# Nanobody variants against a Geminicoccus nucleotidyltransferase family protein

The target, a nucleotidyltransferase family protein from Geminicoccus: MHPFIEAKLPEIKGLCRRYGVARLELFGSGARDDFDPGRSDVDLLVEFGISPAGMALTERHFGLLSELEACLGCRVDLIARRAIRNRRFLPAIQADLHCLHEAPGHNKLLTPDG

The starting nanobody, numbered sequentially along its chain: QVQLVESGGGSVQAGGSLRLSCAASGNIDELAQMGWFRQGPGKEREGVASIITRRGNTYYTDSVKGRFTISQDNAKNTIYLQMNSLKPEDTAMYFCAGGLSTIRNFGIEGLYNYWGRGTQVTVSS

Predicted starting complex, target first:
Amino acid sequence: MHPFIEAKLPEIKGLCRRYGVARLELFGSGARDDFDPGRSDVDLLVEFGISPAGMALTERHFGLLSELEACLGCRVDLIARRAIRNRRFLPAIQADLHCLHEAPGHNKLLTPDG
Amino acid sequence: QVQLVESGGGSVQAGGSLRLSCAASGNIDELAQMGWFRQGPGKEREGVASIITRRGNTYYTDSVKGRFTISQDNAKNTIYLQMNSLKPEDTAMYFCAGGLSTIRNFGIEGLYNYWGRGTQVTVSS
């Protein structure tokens, strides 16, 4: 994870809590050494959890997107985990994935290997 | 669930113009990005143009820049593709697609959940 992104983690985590994000993961150049804060986009994979106050998914998506761009000062690609249908997409980025936020209890359904 | 219905395809001479429409219905509040893909004979399907619905940002593949324009009419939940200066290599089945993500690399098919049936565009020399 590039130090520029790491320096913003506290703010990113606050935004994740506000929009009910269950998991936010970084991939692409921001997860690698070739990230350039002046030129690169930040690529994020989002999984939403319980909706805060009944907010619609697109309201959460665009609200989170806007605040992440303001926080990072970069353009952000925000990919919804639930929308991925291409079986090759996740394996192609798996080596680059870095978890920026995970809500309490989100991962316990994945832990028992059952 | 979202349904996407394309219209406006047809045959035209090289140098001509066509306007494609894609009407969206159903749970359209889910859509964050819409776009057009095309598949020519014997070719893989490729992204052509996209628009981020709530922001209006547009993206184009290089081969259509300056010739094609994507736009939207939010009141009708419809996107359009204005195709000018058409070339025989633009001959393809054109598909409307809708996705829940916002990405600049709009040509990744696996990020789109909803697809129209396609409309044929044929450009003769």

All structures and binding changes here are computed predictions, and none has been checked by measurement.

## CDR3 beside the target's I79 and A80

R54Y with S101A in the binder: keep or toss, binding-wise?

Prediction: Toss; binding worsens sharply. In the starting design, our first incumbent, R54 in CDR2 hydrogen-bonds to the target's T58 and rests against T58 and F62. S101 in CDR3 touches the target's I79 and hydrogen-bonds to the backbone of A80. The variant cannot be placed reliably on the target, and either replacement could be responsible.

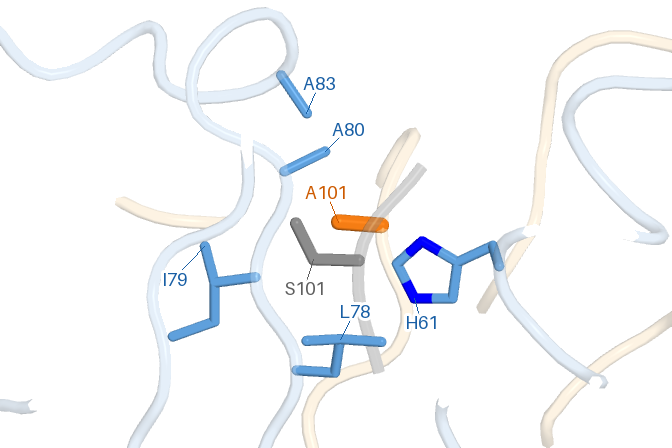
S101A near the target's I79 and A80, with the old side chain gray, the new one orange and target residues blue. Only one of the repeated predictions is pictured each time, with dashes for its possible hydrogen bonds; the description keeps to bonds found in a majority of the models.

If we swap in the L31M and S101L variant, does the binder hold onto the target any differently?

Prediction: Yes, it loses much of its hold, and no dependable complex emerges. The binder's L31, in CDR1, only grazes the target's T58. S101 lies directly against a target strand, where the much larger leucine may not fit.

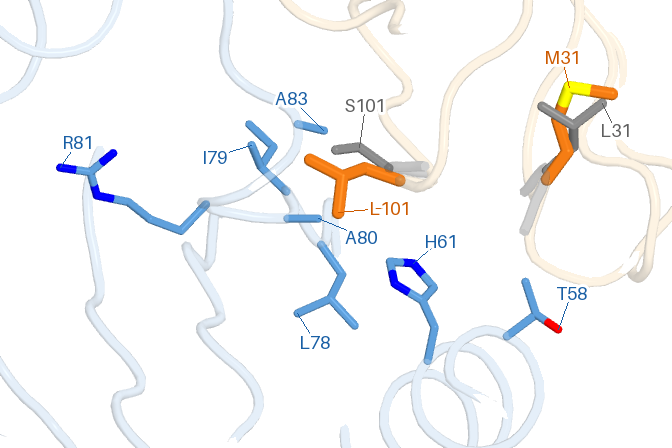
S101L and L31M overlaid on the incumbent's pose, near the target's T58, I79 and A80.

Does the E30D and S101G variant still hold onto the target as well as before?

Prediction: No, it holds on far less well, with no clear binding position. The binder's E30, in CDR1, just brushes the target's T58, and aspartate preserves its charge. Glycine at 101 removes the side chain that meets the target's I79 and may loosen CDR3, though the two effects cannot be separated.

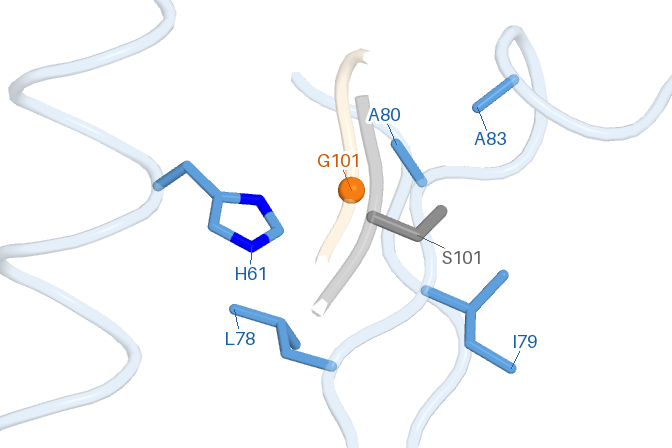
S101G beside the target's L78, I79 and A80.

## The target's helical face around F62

T102S with N113A: keep or toss?

Prediction: Toss; binding falls steeply, and the variant's placement is uncertain. The binder's T102 hydrogen-bonds to the target's H61, nestles against F62 and L65, and pairs backbone to backbone with L78. Serine keeps the hydroxyl but lacks the methyl group that probably fills this greasy spot. Alanine also trims N113, later in CDR3, which leans on the target's A83 and R85.

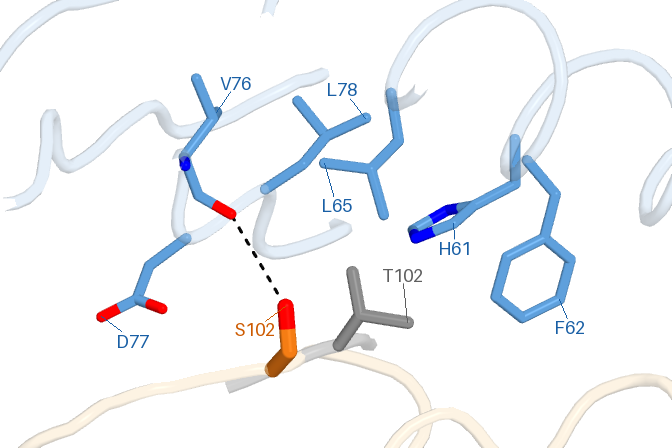
T102S among the target's H61, F62, L65 and L78.

With R54S and L100K swapped in, does the binder hold on any differently?

Prediction: Yes, its hold is much weaker, and the model finds no convincing fit. Serine cannot match R54's reach across the target's T58 and F62. In CDR3, L100 touches the target's A83, and lysine would bring a positive charge near the target's R82, a plausible liability.

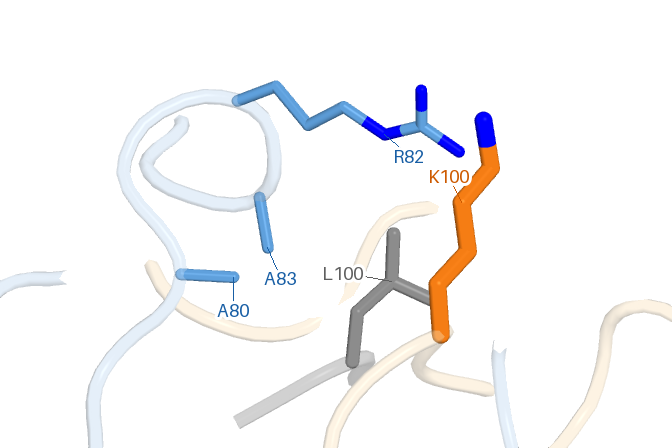
L100K near the target's A80, R82 and A83.

Does the I52F and R54G variant hold on as well as before?

Prediction: Yes, and even better, so it becomes the incumbent. In CDR2, F52 meets the target's F62 as I52 did, now with an aromatic ring. G54 gives up arginine's hydrogen bond to the target's T58 and only skims F62. The binder's A32 and T102 gain close contact with the target's H61, while its R55 loses a hydrogen bond to S66. A larger ring beside a smaller neighbor may seat the loop better, but neither replacement is tested alone.

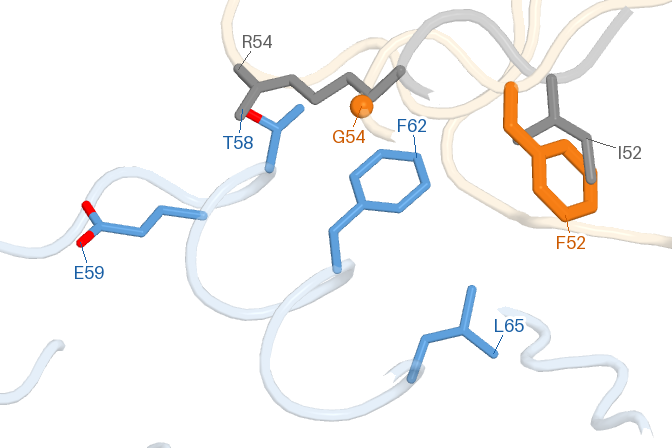
I52F and R54G beside the target's T58, F62 and L65.

## CDR3 near the target's A83 and F89

S101L with N113D: keep or toss?

Prediction: Toss; binding is far worse, with no trustworthy arrangement of the two proteins. Leucine again puts bulk against the target's I79 and A80. The incumbent's N113 touches the target's A83 and hydrogen-bonds to its backbone. Aspartate lacks the amide's hydrogen-bond donor, so it may be unable to keep that link.

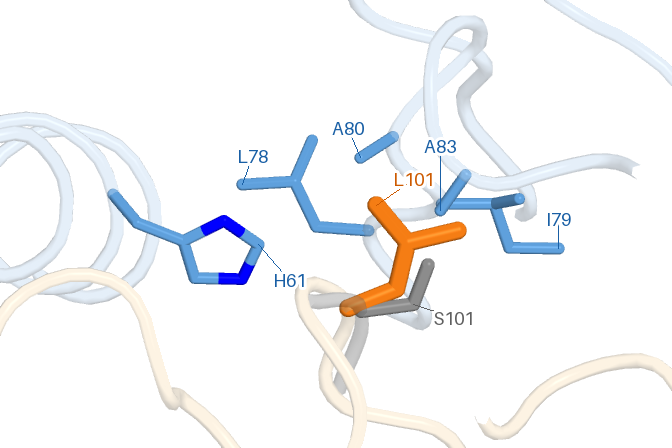
S101L overlaid on the incumbent's pose, near the target's I79, A80 and A83.

If we swap in G110E and L111Y, does the binder's hold change?

Prediction: Yes, it holds on better, and this variant is the new incumbent. In CDR3, G110 has no lasting contact with the target, and E110 only brushes the target's N86. The incumbent's L111 lies against the target's I79, whereas Y111 reaches both I79 and F89. Wider coverage of this nonpolar patch is a plausible reason, although the gain belongs to the pair.

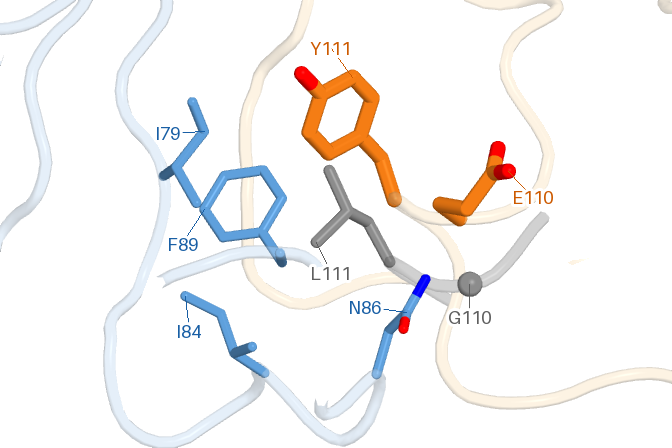
L111Y and G110E near the target's I79, I84, N86 and F89.

## The charged edges

Does the D29H and R104E variant still hold on as well?

Prediction: No, far less well, and it has no settled position on the target. The binder's R104, in CDR3, forms a salt bridge with the target's D41 and a hydrogen bond to D77 through its own backbone, while lying against the like-charged R75. Glutamate might suit R75, but it would face two acids. Histidine may also disturb the hydrogen bond between the binder's D29, in CDR1, and the target's T58.

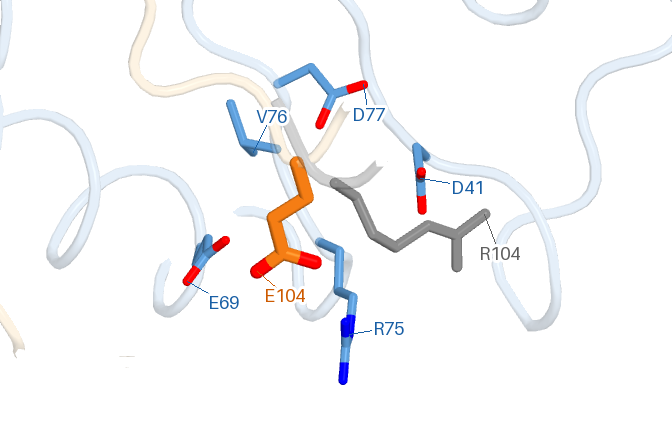
R104E overlaid on the incumbent's pose, near the target's D41, R75 and D77.

E30P with N113D: keep or toss?

Prediction: Toss; binding drops greatly, and the complex cannot be modelled with confidence. By now the incumbent's E30 forms a salt bridge with the target's R82. Proline removes that charge and constrains the CDR1 backbone. Aspartate at 113 again threatens the hydrogen bond to the target's A83, so both replacements are suspects.

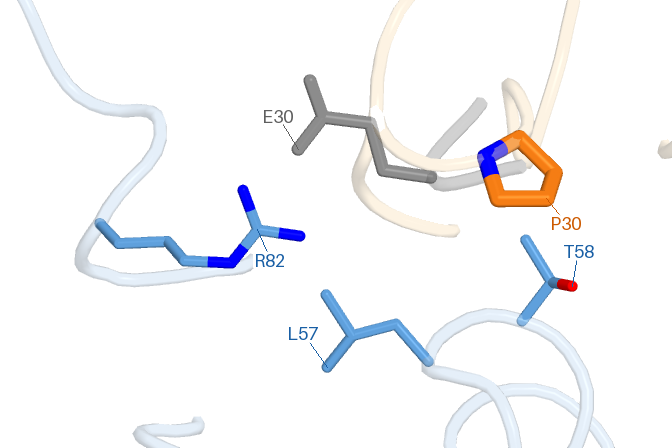
E30P overlaid on the incumbent's pose, near the target's L57, T58 and R82.

## The center of CDR3

If we swap in S101A and N113L, does the binder hold on any differently?

Prediction: Yes, it holds on better, and both replacements join the incumbent. A101 stays against the target's I79 but loses serine's hydrogen bond to A80. L113 still touches the target's A83 and now bonds to it backbone to backbone, which needs no polar side chain. Elsewhere, the binder's D29 settles against the target's A56 and L57 and pairs with the backbone of T58, while its L100 leaves A83.

S101A also appears in the first variant, with a different partner and background. Its return suggests that a small side chain matters more here than a hydroxyl.

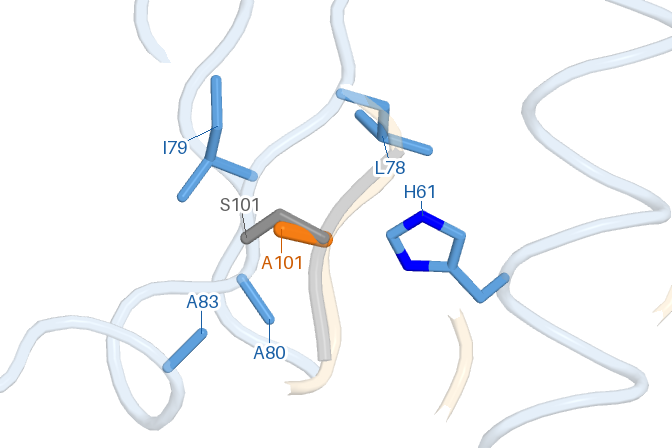
S101A beside the target's I79, A80 and A83.

Does the L100F and Y111K variant hold on as well as before?

Prediction: No, it holds on much less well, and its docking is unresolved. The incumbent's L100 now sits among the target's F48, L57, H61, A80 and R82, pairing with the backbone of A80. A rigid phenyl ring may be too large for that pocket. Lysine at 111 also puts a charge where tyrosine covers the target's nonpolar I79 and I84.

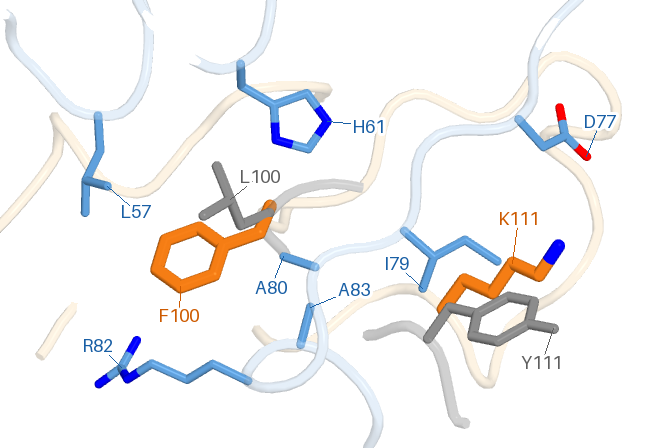
L100F and Y111K near the target's L57, H61, I79 and A80.

A101L with I103Y: keep or toss?

Prediction: Toss; binding worsens greatly, leaving no credible complex. The binder's A101 touches the target's I79, and its I103 lies across D77 and I79. Enlarging both could push CDR3 off this strand. Every variant with leucine at 101 fares badly, which fits a shortage of room, although each carries another replacement.

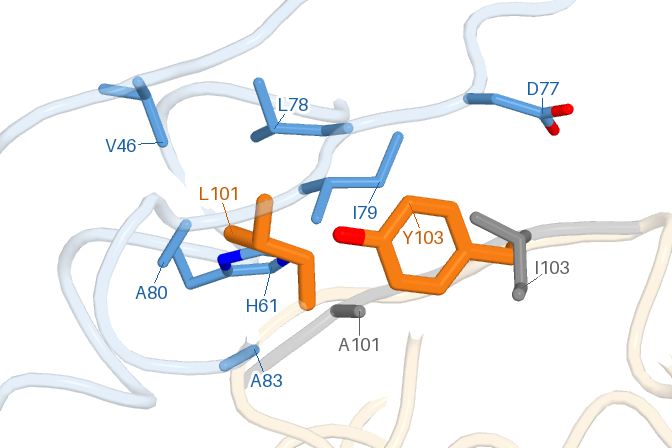
A101L and I103Y overlaid on the incumbent's pose, along the target's D77, L78 and I79.

With T102M and I103H swapped in, is the hold any different?

Prediction: Yes, the binder loses much of its hold, and its orientation is uncertain. T102 hydrogen-bonds to the target's H61 and the backbone of L78 while fitting against F62 and L65. Methionine is longer and has no hydroxyl. Histidine at 103 offers the target's I79 a polar ring in place of a branched hydrocarbon. Either could upset the pairing with the strand.

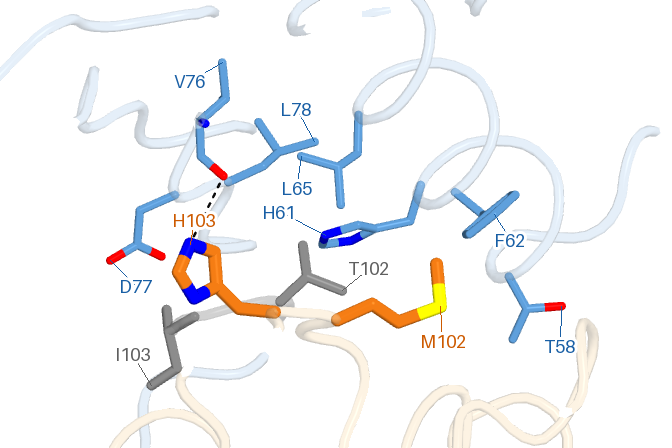
T102M and I103H near the target's H61, F62, D77 and L78.

## CDR2 and CDR3 across the interface

Does the G54L and I103P variant still hold on as well?

Prediction: No, far less well, with no well-defined binding mode. The binder's G54 makes only glancing contact with the target's F62, and leucine might crowd that area. Proline at 103 alters the side chain facing the target's D77 and I79, and may bend the backbone between the binder's hydrogen-bonding T102 and R104.

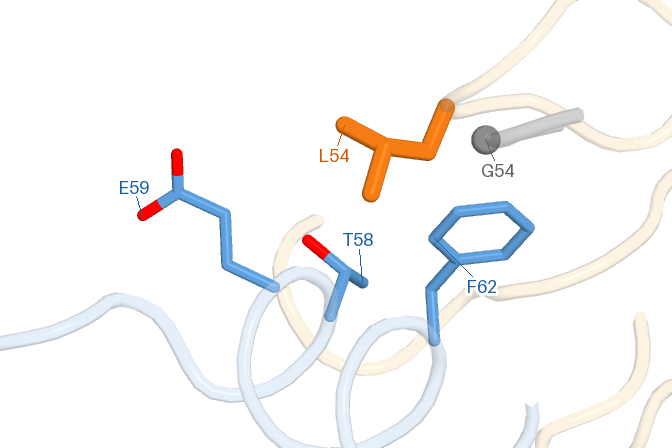
G54L near the target's T58, E59 and F62.

G54A with Y112R: keep or toss?

Prediction: Toss; binding is much poorer, and no reliable placement is found. The binder's G54 only skims the target's F62, and its Y112, in CDR3, only skims A83 and R85. Such light contacts do not explain so large a loss. Repulsion from the target's R85 or a change in loop shape is possible.

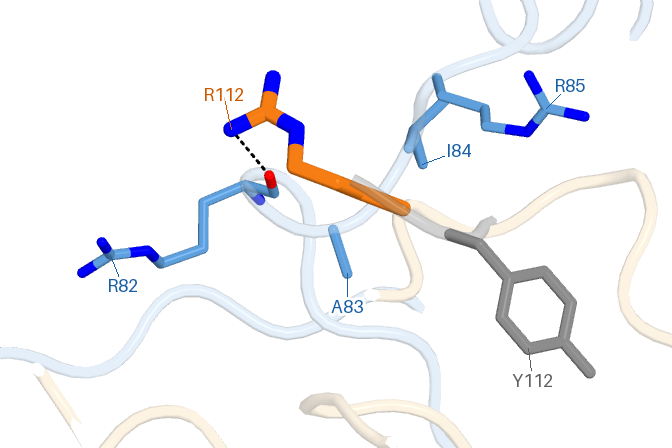
Y112R near the target's R82, A83 and R85.

If we swap in L100S and R104D, does the binder hold on any differently?

Prediction: Yes, its hold weakens drastically, and the model cannot seat it with any certainty. Serine would leave much of L100's pocket by the target's F48 and L57 empty. Aspartate at 104, like glutamate earlier, would turn the salt bridge with the target's D41 into a meeting of like charges. Both probably cost something.

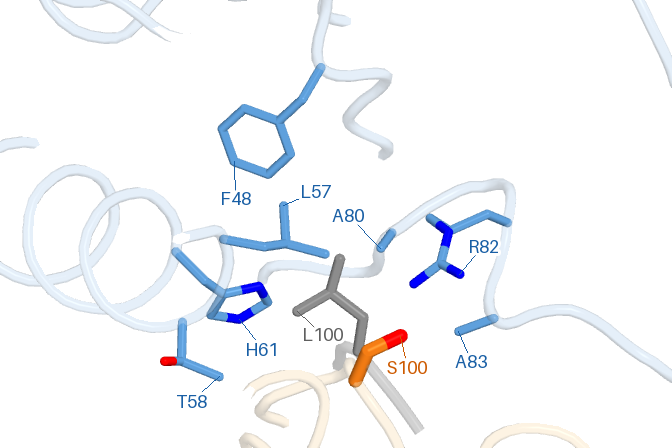
L100S among the target's F48, L57, H61 and A80.

## What this target wants from a binder

The best design is the last incumbent, carrying I52F, R54G, S101A, G110E, L111Y and N113L. It is predicted to bind far better than the start, with a confidently modelled interface.

Its sequence: QVQLVESGGGSVQAGGSLRLSCAASGNIDELAQMGWFRQGPGKEREGVASIFTGRGNTYYTDSVKGRFTISQDNAKNTIYLQMNSLKPEDTAMYFCAGGLATIRNFGIEEYYLYWGRGTQVTVSS

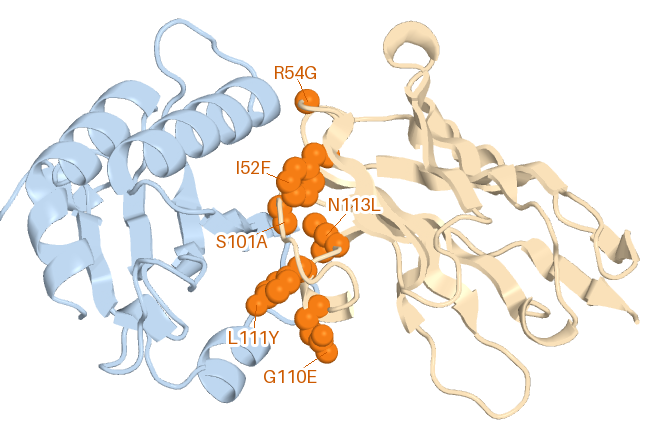
The whole final complex, with the target pale blue, the binder pale orange and side chains that differ from the start as orange spheres.

Because the replacements come in pairs, preferences at single positions are inferences. The predictions favor an interface carried by binder positions 100 to 104, laid along the target's strand from D77 to A80. This stretch does best with leucine at 100 to fill the pocket, a small side chain at 101, threonine at 102 to join helix and strand, a branched nonpolar residue at 103, and arginine at 104 facing the target's D41.

Around that core, the predictions favor aromatic F52 against the target's F62, paired with glycine at 54, and aromatic Y111 over the target's I79 and I84. The binder's E110 and L113 pair with the target's backbone at R85 and A83. At the edges, the binder's D29 hydrogen-bonds to the target's T58, E30 forms a salt bridge with R82, and R55 forms one with E69.

The predictions argue against bulk at binder position 101, acids at 104 or 113, lysine at 100 or 111, and proline at 30 or 103. They also discourage changing the size or shape of the side chains at 100, 102 and 103.